# Mutational analysis of a minibinder designed against Endonuclease VII

The target was Endonuclease VII from an unclassified Bendigovirus, and the sequence used may represent only one domain of the protein. The binding site spanned helical surfaces, neighbouring strands and several loops, and mixed aromatic with basic side chains. All structures and binding outcomes described here were estimated by computation, and none was measured.

Target sequence: MGGTWVHRLTDVDTDTKTAICAQCGPVDVKVARNKSPRCMEAVRAEYLVRERPPGHRWPKQEYTPDVWRKQAYGMEAGEFDMMRKRQRNRCAICKRRRKLFVDHDHKTGKVRGLLCHHCNTGIGMLEDSPIYMRRAITYVKKHRCQGDES

Starting binder, a helical minibinder of 68 residues: MDPREAVEEMSPDTREIFEEFFYGHIGDHNPALARMLIDLLADEFGLTEEEAERLYEALSYYYRHELQ

The predicted pose of the binder on its target:
């Protein structure tokens, strides 16, 4: 699986962090500061051939994102991608196309949906409290009168 | 271990798991899930439980401050 030359990207979407790889088809991309986006499959291939520091070893069980999500939330393999497709890569709150993260109810452990980083952070800062969120709506409306004649 | 070095040395799959965990603020409310990630660090880097716990705390700080 050679280096980055065979993994040329088109249709790079930095909002969702996805692209089309000439080698792999649709892929996630690695984005780093001051560097061009890279095909994640190429990054994985490079990881498998790296020299490892002393003491580093493979985990006893491979921990893929799907395996972790099954253990953490009870999500089956492929369910994250199905949810992302169902949401059309859009955050369930702001509806913008973004890279999405699993959101779950801290008390029940159930997955609620997929959110972008900003919306997930925002509801978490309001302690997932519908009461605080309702009060925040009221506060903003009380102090913002521009733009709405009604 | 330096958290920046750890991020560069972890597998891409482990990195995606940690991004979901920290960007999604899961660890603030889920000690069982935090323990799972600590165990993953111990396995991946060959660390004792104590060493993995210290690395986890360093990564928590890194994601909180390096990405703001």
């Amino acid at each position: 699986m050679g280096g980055t030359w065979v993994h040329r990207l088109t249709d790079v979407d930095t909002d969702t962090k996805t692209a089309i790889c000439a080698q792999c088809g649709p892929v996630d991309v690695k984005v780093a500061r001051n560097k061009s986006p890279r095909c994640m499959e190429a990054v994985r291939a490079e990881y498998l051939v790296r020299e490892r520091p002393p003491g580093h070893r493979w985990p006893k069980q491979e921990y893929t994102p799907d395996v972790w999500r099954k253990q953490a939330y009870g999500m089956e393999a492929g369910e994250f991608d199905m949810m992302r497709k169902r949401q059309r890569n859009r955050c369930a709150i702001c509806k913008r196309r973004r890279k999405l993260f699993v959101d779950h109810d801290h008390k029940t452990g159930k997955v609620r949906g997929l959110l972008c980083h900003h919306c997930n952070t925002g509801i978490g800062m309001l302690e997932d409290s519908p009461i605080y969120m309702r009060r925040a709506i009221t506060y903003v409306k009380k102090h913002r009168c521009q733009g709405d004649e009604s | 271990m330096d958290p920046r070095e750890a991020v560069e040395e972890m597998s891409p799959d482990t990195r995606e798991i940690f991004e979901e965990f920290f960007y999604g603020h899961i660890g603030d409310h889920n000690p069982a899930l935090a323990r799972m990630l600590i165990d993953l660090l111990a396995d991946e880097f060959g660390l004792t439980e104590e060493e993995a716990e210290r690395l986890y705390e360093a990564l928590s700080y890194y994601y909180r401050h390096e990405l703001q």

Each variant was made from the best design available at that point, termed the template, and compared with it. All mutations were in the binder.

## 1. Y23->F

Introduced into the binder, Y23->F left the predicted affinity about the same. Y23, in helix 2, lay against target F101 and H117, and phenylalanine kept both contacts, suggesting that the hydroxyl contributed little. The starting design remained the template.

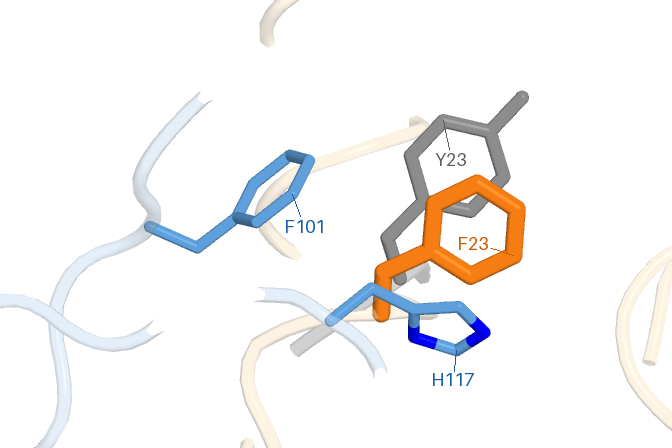
Y23->F beside target F101 and H117, with the old side chain in gray, the new one in orange and target residues in blue. Only one of the repeated predictions is pictured each time, with dashes for its possible hydrogen bonds; the description keeps to bonds found in a majority of the models.

## 2. F21->Y, Y23->T and H29->N

The likely effect of combining F21->Y, Y23->T and H29->N was that modelled binding became neither stronger nor weaker. In helix 2, Y21 preserved the contact with target W68, while T23 stayed against target F101 and H117 and added a hydrogen bond to the latter. In the following loop, N29 lost the histidine's contact with target H106. Gains and losses may have cancelled, and the mutations were not carried forward.

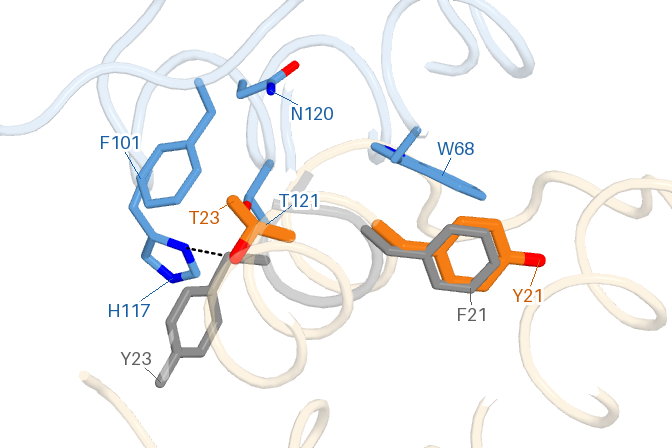
Y23->T and F21->Y with target W68, F101, H117, N120 and T121.

## 3. P12->M

Predicted binding by the P12->M variant fell far behind that of the template. P12, at the start of helix 2, had nestled among target M40, V43, R44 and Y47, whereas the variant could not be placed reliably on the target. Proline is compact and suits the first turn of a helix, so a long, flexible replacement may have disturbed both the fit and the local backbone.

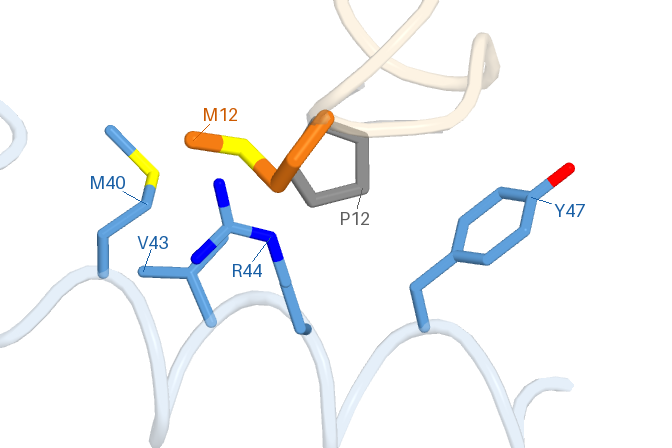
P12->M laid onto the earlier design's pose, with target M40, V43, R44 and Y47.

## 4. M36->I

Once in the binder, M36->I improved the predicted affinity. M36, in helix 3, had contacted only target Q71; isoleucine kept that contact and also reached target Y63 and W68. The branched, less flexible side chain probably fitted these aromatic rings more closely. This variant became the template.

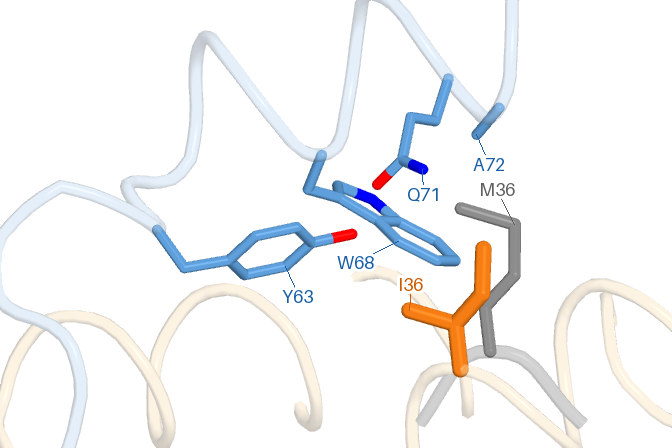
M36->I with target Y63, W68, Q71 and A72.

## 5. R15->E, Y23->F and G24->S

Together, R15->E, Y23->F and G24->S, all in helix 2, were expected to strengthen binding. R15 had lain near the like-charged target K30, with which E15 formed a salt bridge. F23 remained against target F101 and H117, although a backbone hydrogen bond to target T121 disappeared. G24 had grazed target N120, and S24 also came lightly against target Y73 and V102. Elsewhere, the backbone of binder V7 gained a hydrogen bond to target K30.

The charge reversal was a plausible contributor, particularly as Y23->F alone had made little difference earlier, but its effect was not isolated. All three mutations entered the template.

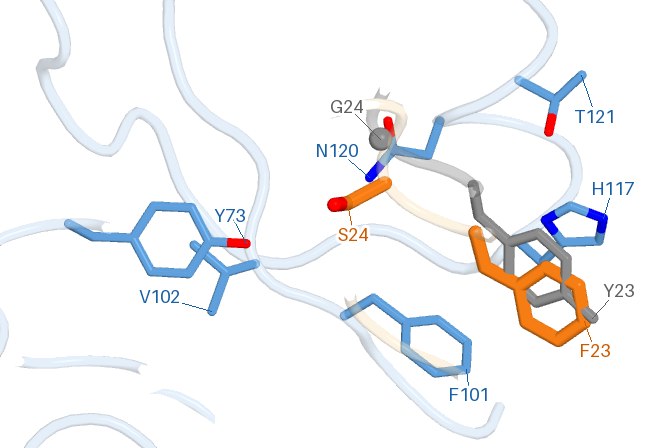
Y23->F and G24->S with target Y73, F101, V102, H117, N120 and T121.

## 6. F21->K

Modelled binding by the F21->K variant trailed that of the template by a wide margin. Lysine still touched target W68, as phenylalanine had, but binder E20 lost its hydrogen bond to the backbone of target V102, and binder I26 left target Y73 and H104. Given that tyrosine had been accommodated in variant 2, an aromatic ring here probably supported the surrounding interface in a way that a flexible, charged chain could not.

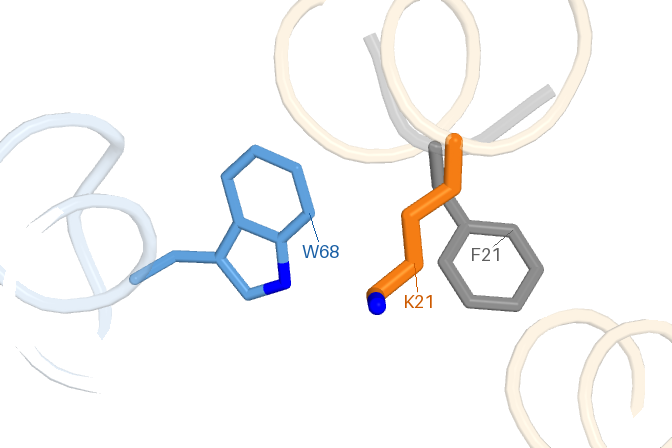
F21->K beside target W68.

## 7. E20->R

Introducing E20->R severely compromised the predicted affinity. From helix 2, E20 had formed a salt bridge with target R69, hydrogen-bonded to target Y73 and the V102 backbone, and rested against target F101. With arginine, no dependable binding arrangement emerged. A longer, positive side chain would plausibly both crowd this polar pocket and repel target R69.

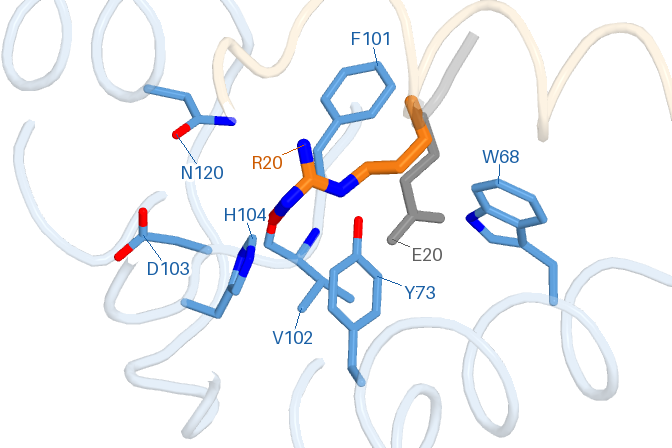
E20->R with target W68, Y73, F101, V102, D103, H104 and N120.

## 8. E16->D, I36->V and D43->Y

The expected effect of E16->D, I36->V and D43->Y together was weaker binding. In helix 2, the shorter D16 lost the salt bridge to target R69 and only brushed target P65. In helix 3, V36 retained contact with target Y63 and touched W68, while Y43 lay against target R57 and K60, where aspartate had only skirted R57. The lost salt bridge may have outweighed the added packing, but no single mutation could be held responsible. The template was unchanged.

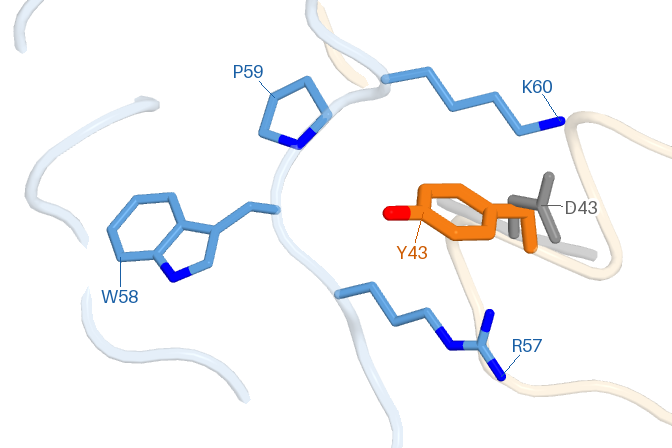
D43->Y with target R57, W58, P59 and K60.

## 9. H25->L

Computed binding by the H25->L variant resembled that of the template. H25, in the loop after helix 2, had hydrogen-bonded to target T121, and leucine made a nonpolar contact with the same residue. Either interaction appeared adequate, and histidine was retained.

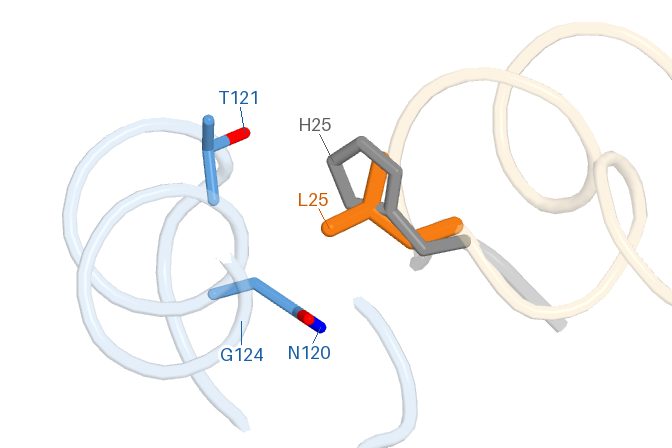
H25->L with target N120, T121 and G124.

## 10. P12->L

Placed in the binder, P12->L lowered the predicted affinity. Leucine made no consistent contact with the target, whereas proline had sat against target M40, V43 and R44. The neighbouring binder D13 also lost its salt bridge to target R44. As with methionine, hydrophobicity was apparently no substitute for the shape of proline.

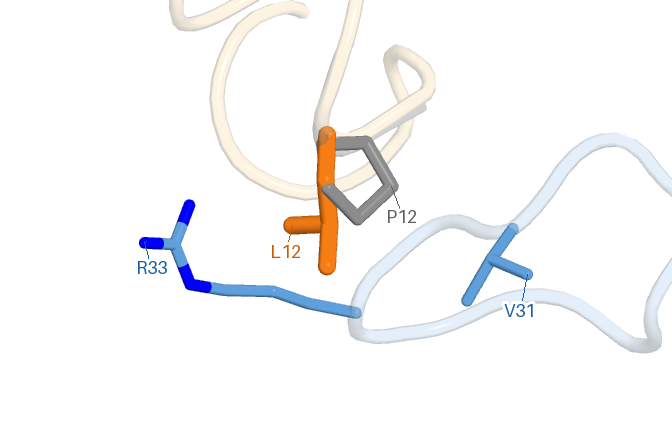
P12->L with the old binder laid onto the new pose, showing target V31 and R33.

## 11. F45->E

F45->E was predicted to weaken binding. F45, in helix 3, had hydrogen-bonded through its backbone to target H56, while glutamate made only glancing contact with target R50 and H56. Because the backbone of binder E44 took over the bond to H56, the contacts did not readily explain the decline.

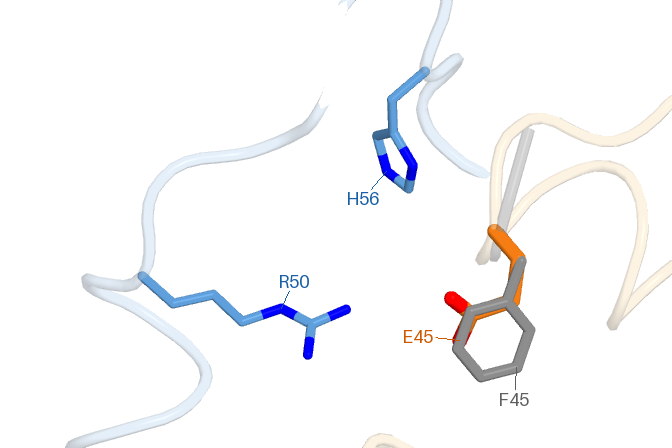
F45->E with target R50 and H56.

## 12. E20->I

Predicted binding by the E20->I variant fell short of the template's. Isoleucine could form neither the salt bridge to target R69 nor the hydrogen bonds to target Y73 and V102. It settled instead against target P65, W68 and R69, and the binder shifted on the target. The polar end of residue 20 therefore seemed to help hold helix 2 in position.

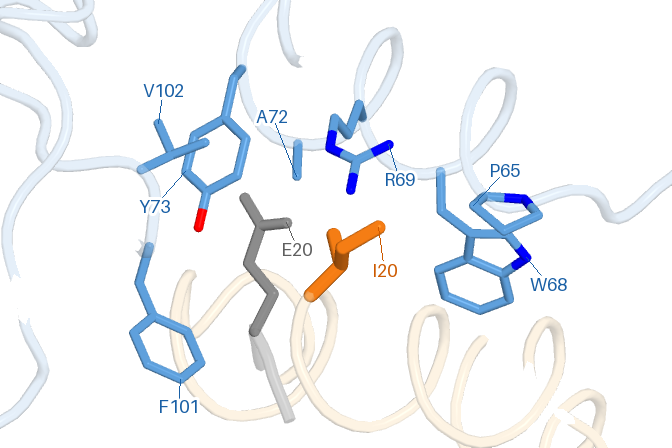
E20->I with target P65, W68, R69, A72, Y73, F101 and V102.

## 13. L40->G

Introduced into helix 3, L40->G reduced the computed affinity. Leucine had rested against target Y63, whereas glycine made only marginal contact with target W58. Removing the side chain probably cost hydrophobic packing, and glycine may also have loosened the helix.

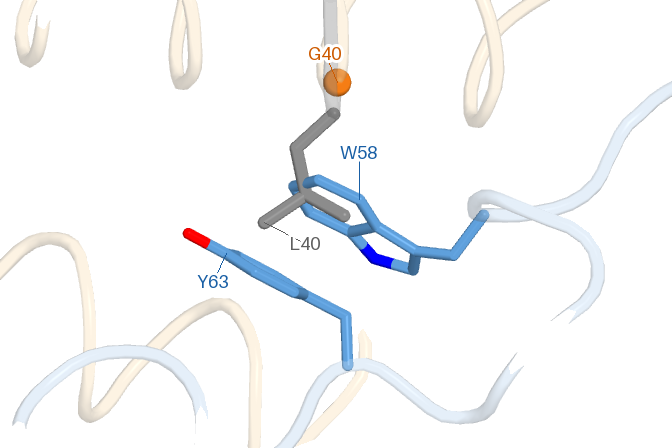
L40->G with target W58 and Y63.

## 14. E44->V

The modelled consequence of E44->V was much weaker binding. E44, in helix 3, had hydrogen-bonded to target Y47, while valine touched target P59 instead. More distant interactions were lost too, including the hydrogen bonds from binder E9 to target R50 and from binder E20 to target V102. A short, branched side chain may have seated the binder less well, although the local change did not fully account for so large an effect.

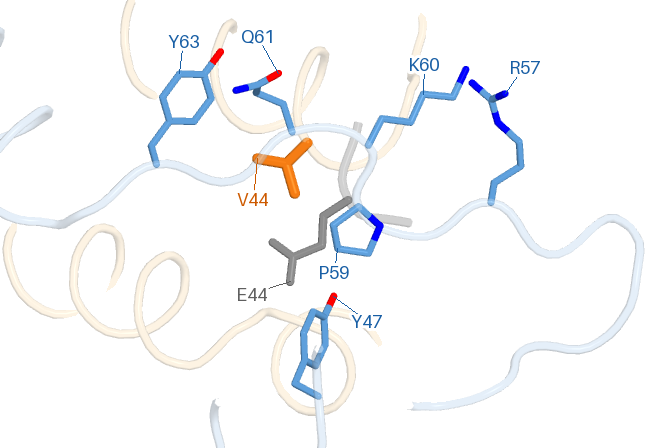
E44->V with target Y47, R57, P59, K60, Q61 and Y63.

## 15. E20->Q

Binding by the E20->Q variant was predicted to match that of the template closely. Glutamine gave up the salt bridge to target R69 but kept the hydrogen bonds to target Y73 and the V102 backbone, along with the contact with target F101. Set beside the arginine and isoleucine results, this suggested that size and hydrogen bonding mattered more here than negative charge. Glutamate was kept.

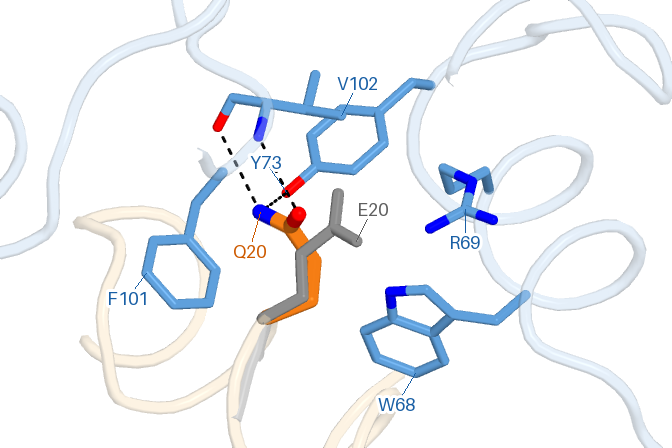
E20->Q with target W68, R69, Y73, F101 and V102.

## 16. D13->R

In the binder, D13->R caused a large drop in predicted affinity. D13, early in helix 2, had formed a salt bridge with target R44. Arginine kept the contact with target P65 and hydrogen-bonded to the backbone of target Y63, but this apparently did not compensate for replacing an attractive charge pair with a potentially repulsive one.

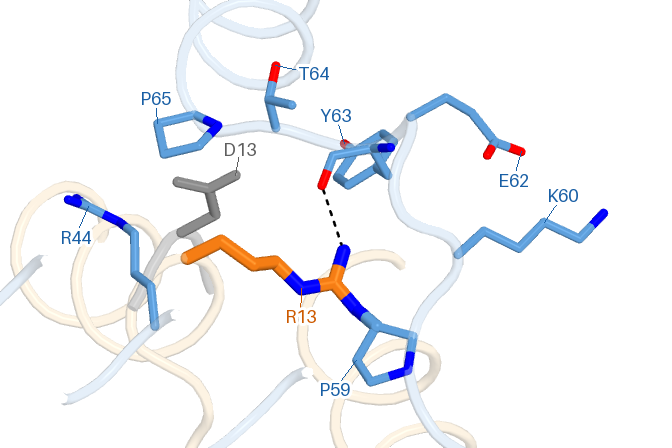
D13->R with target R44, P59, K60, E62, Y63, T64 and P65.

## 17. E19->D

The expected effect of E19->D was stronger binding. E19, in helix 2, had formed a salt bridge with target K99 and lain against target F101, whereas the shorter aspartate scarcely reached either. The contacts offered no explanation for the gain, though they suggested that this salt bridge was dispensable. The variant became the template.

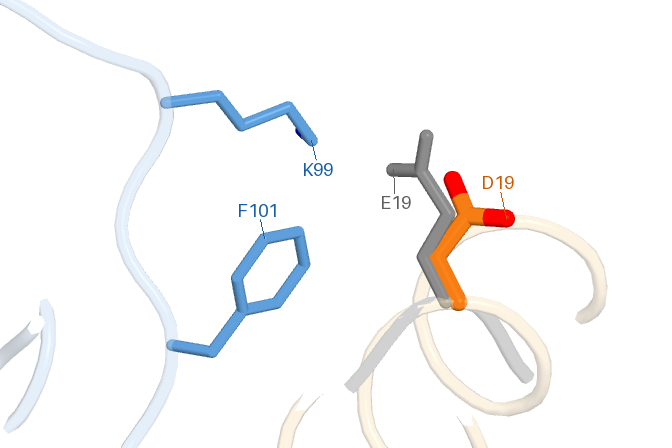
E19->D with target K99 and F101.

## 18. L33->E

Modelled binding by the L33->E variant was weaker than that of the template. L33, in helix 3, had covered target W68 and A72, and glutamate retained only W68. Binder S24 and H25 also exchanged their hydrogen bonds to target Y73 and T121 for other partners. A carboxylate was probably ill suited to this nonpolar patch.

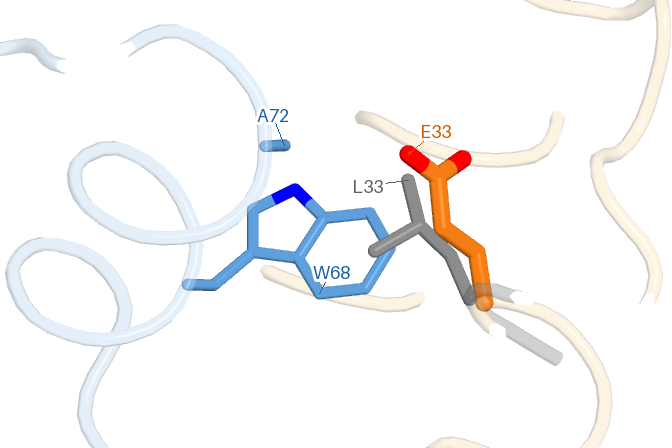
L33->E with target W68 and A72.

## 19. E9->D, E44->Q and F45->E

Introduced together, E9->D, E44->Q and F45->E sharply reduced the predicted affinity. D9, in helix 1, preserved the backbone hydrogen bond to target R50. In helix 3, residue 44 traded its bond with target H56 for one with the backbone of target Y63, and residue 45 moved from the edge of H56 to hydrogen-bond with target Y47. Binder L33 lost contact with target A72, and binder I36 with target Y63 and W68, suggesting that the helix had been displaced. F45->E had been unfavorable alone on an earlier template, but the contributions could not be separated here.

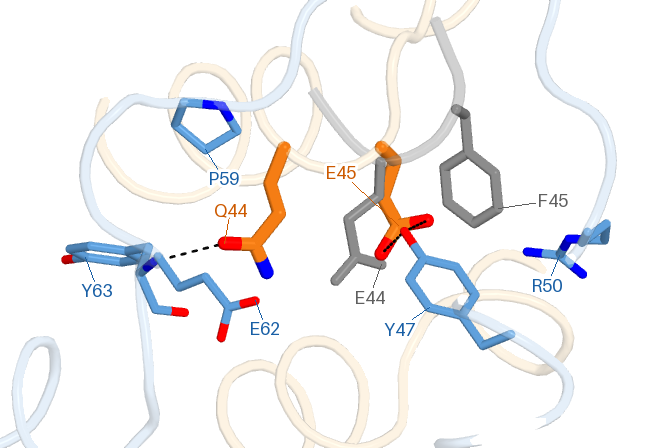
E44->Q and F45->E with the old binder laid onto the new pose, showing target Y47, R50, P59, E62 and Y63.

## The final design and the preferences of the target

The best design overall was variant 17, which carried R15->E, E19->D, Y23->F, G24->S and M36->I. Its interface was modelled with confidence, and its predicted binding was far better than that of the starting design.

Final sequence: MDPREAVEEMSPDTEEIFDEFFFSHIGDHNPALARILIDLLADEFGLTEEEAERLYEALSYYYRHELQ

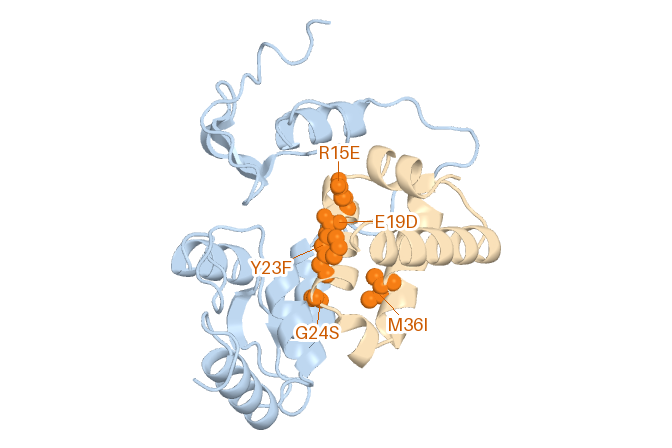
The final complex, with the target in pale blue, the binder in pale orange and the side chains that differ from the start as orange spheres.

The predictions favored a hydrophobic face over target Y63, W68 and A72, supplied by an aromatic ring at binder position 21 and aliphatic side chains at 33, 36 and 40, with isoleucine preferred to methionine at 36. Binder I17 and L37 joined this face but were not varied. Proline was favored at binder position 12, against target M40, V43 and R44.

Around this face, the predictions favored polar residues matched to their partners. Binder position 20 suited glutamate or glutamine, either of which could hydrogen-bond to target Y73 and the V102 backbone, and position 13 suited aspartate opposite target R44. Glutamates at binder positions 15 and 16 paired with target K30 and R69, although both were varied only in combination. Binder E44 and F45 were best left in place, aspartate was preferred at 19, and positions 23 and 25 tolerated some substitution.

The changes to avoid in the binder, on these predictions, were arginine at 13 or 20, charged residues at 21, 33 or 45, bulkier replacements for P12, nonpolar branched residues at 20 or 44, and removal of the side chain at 40.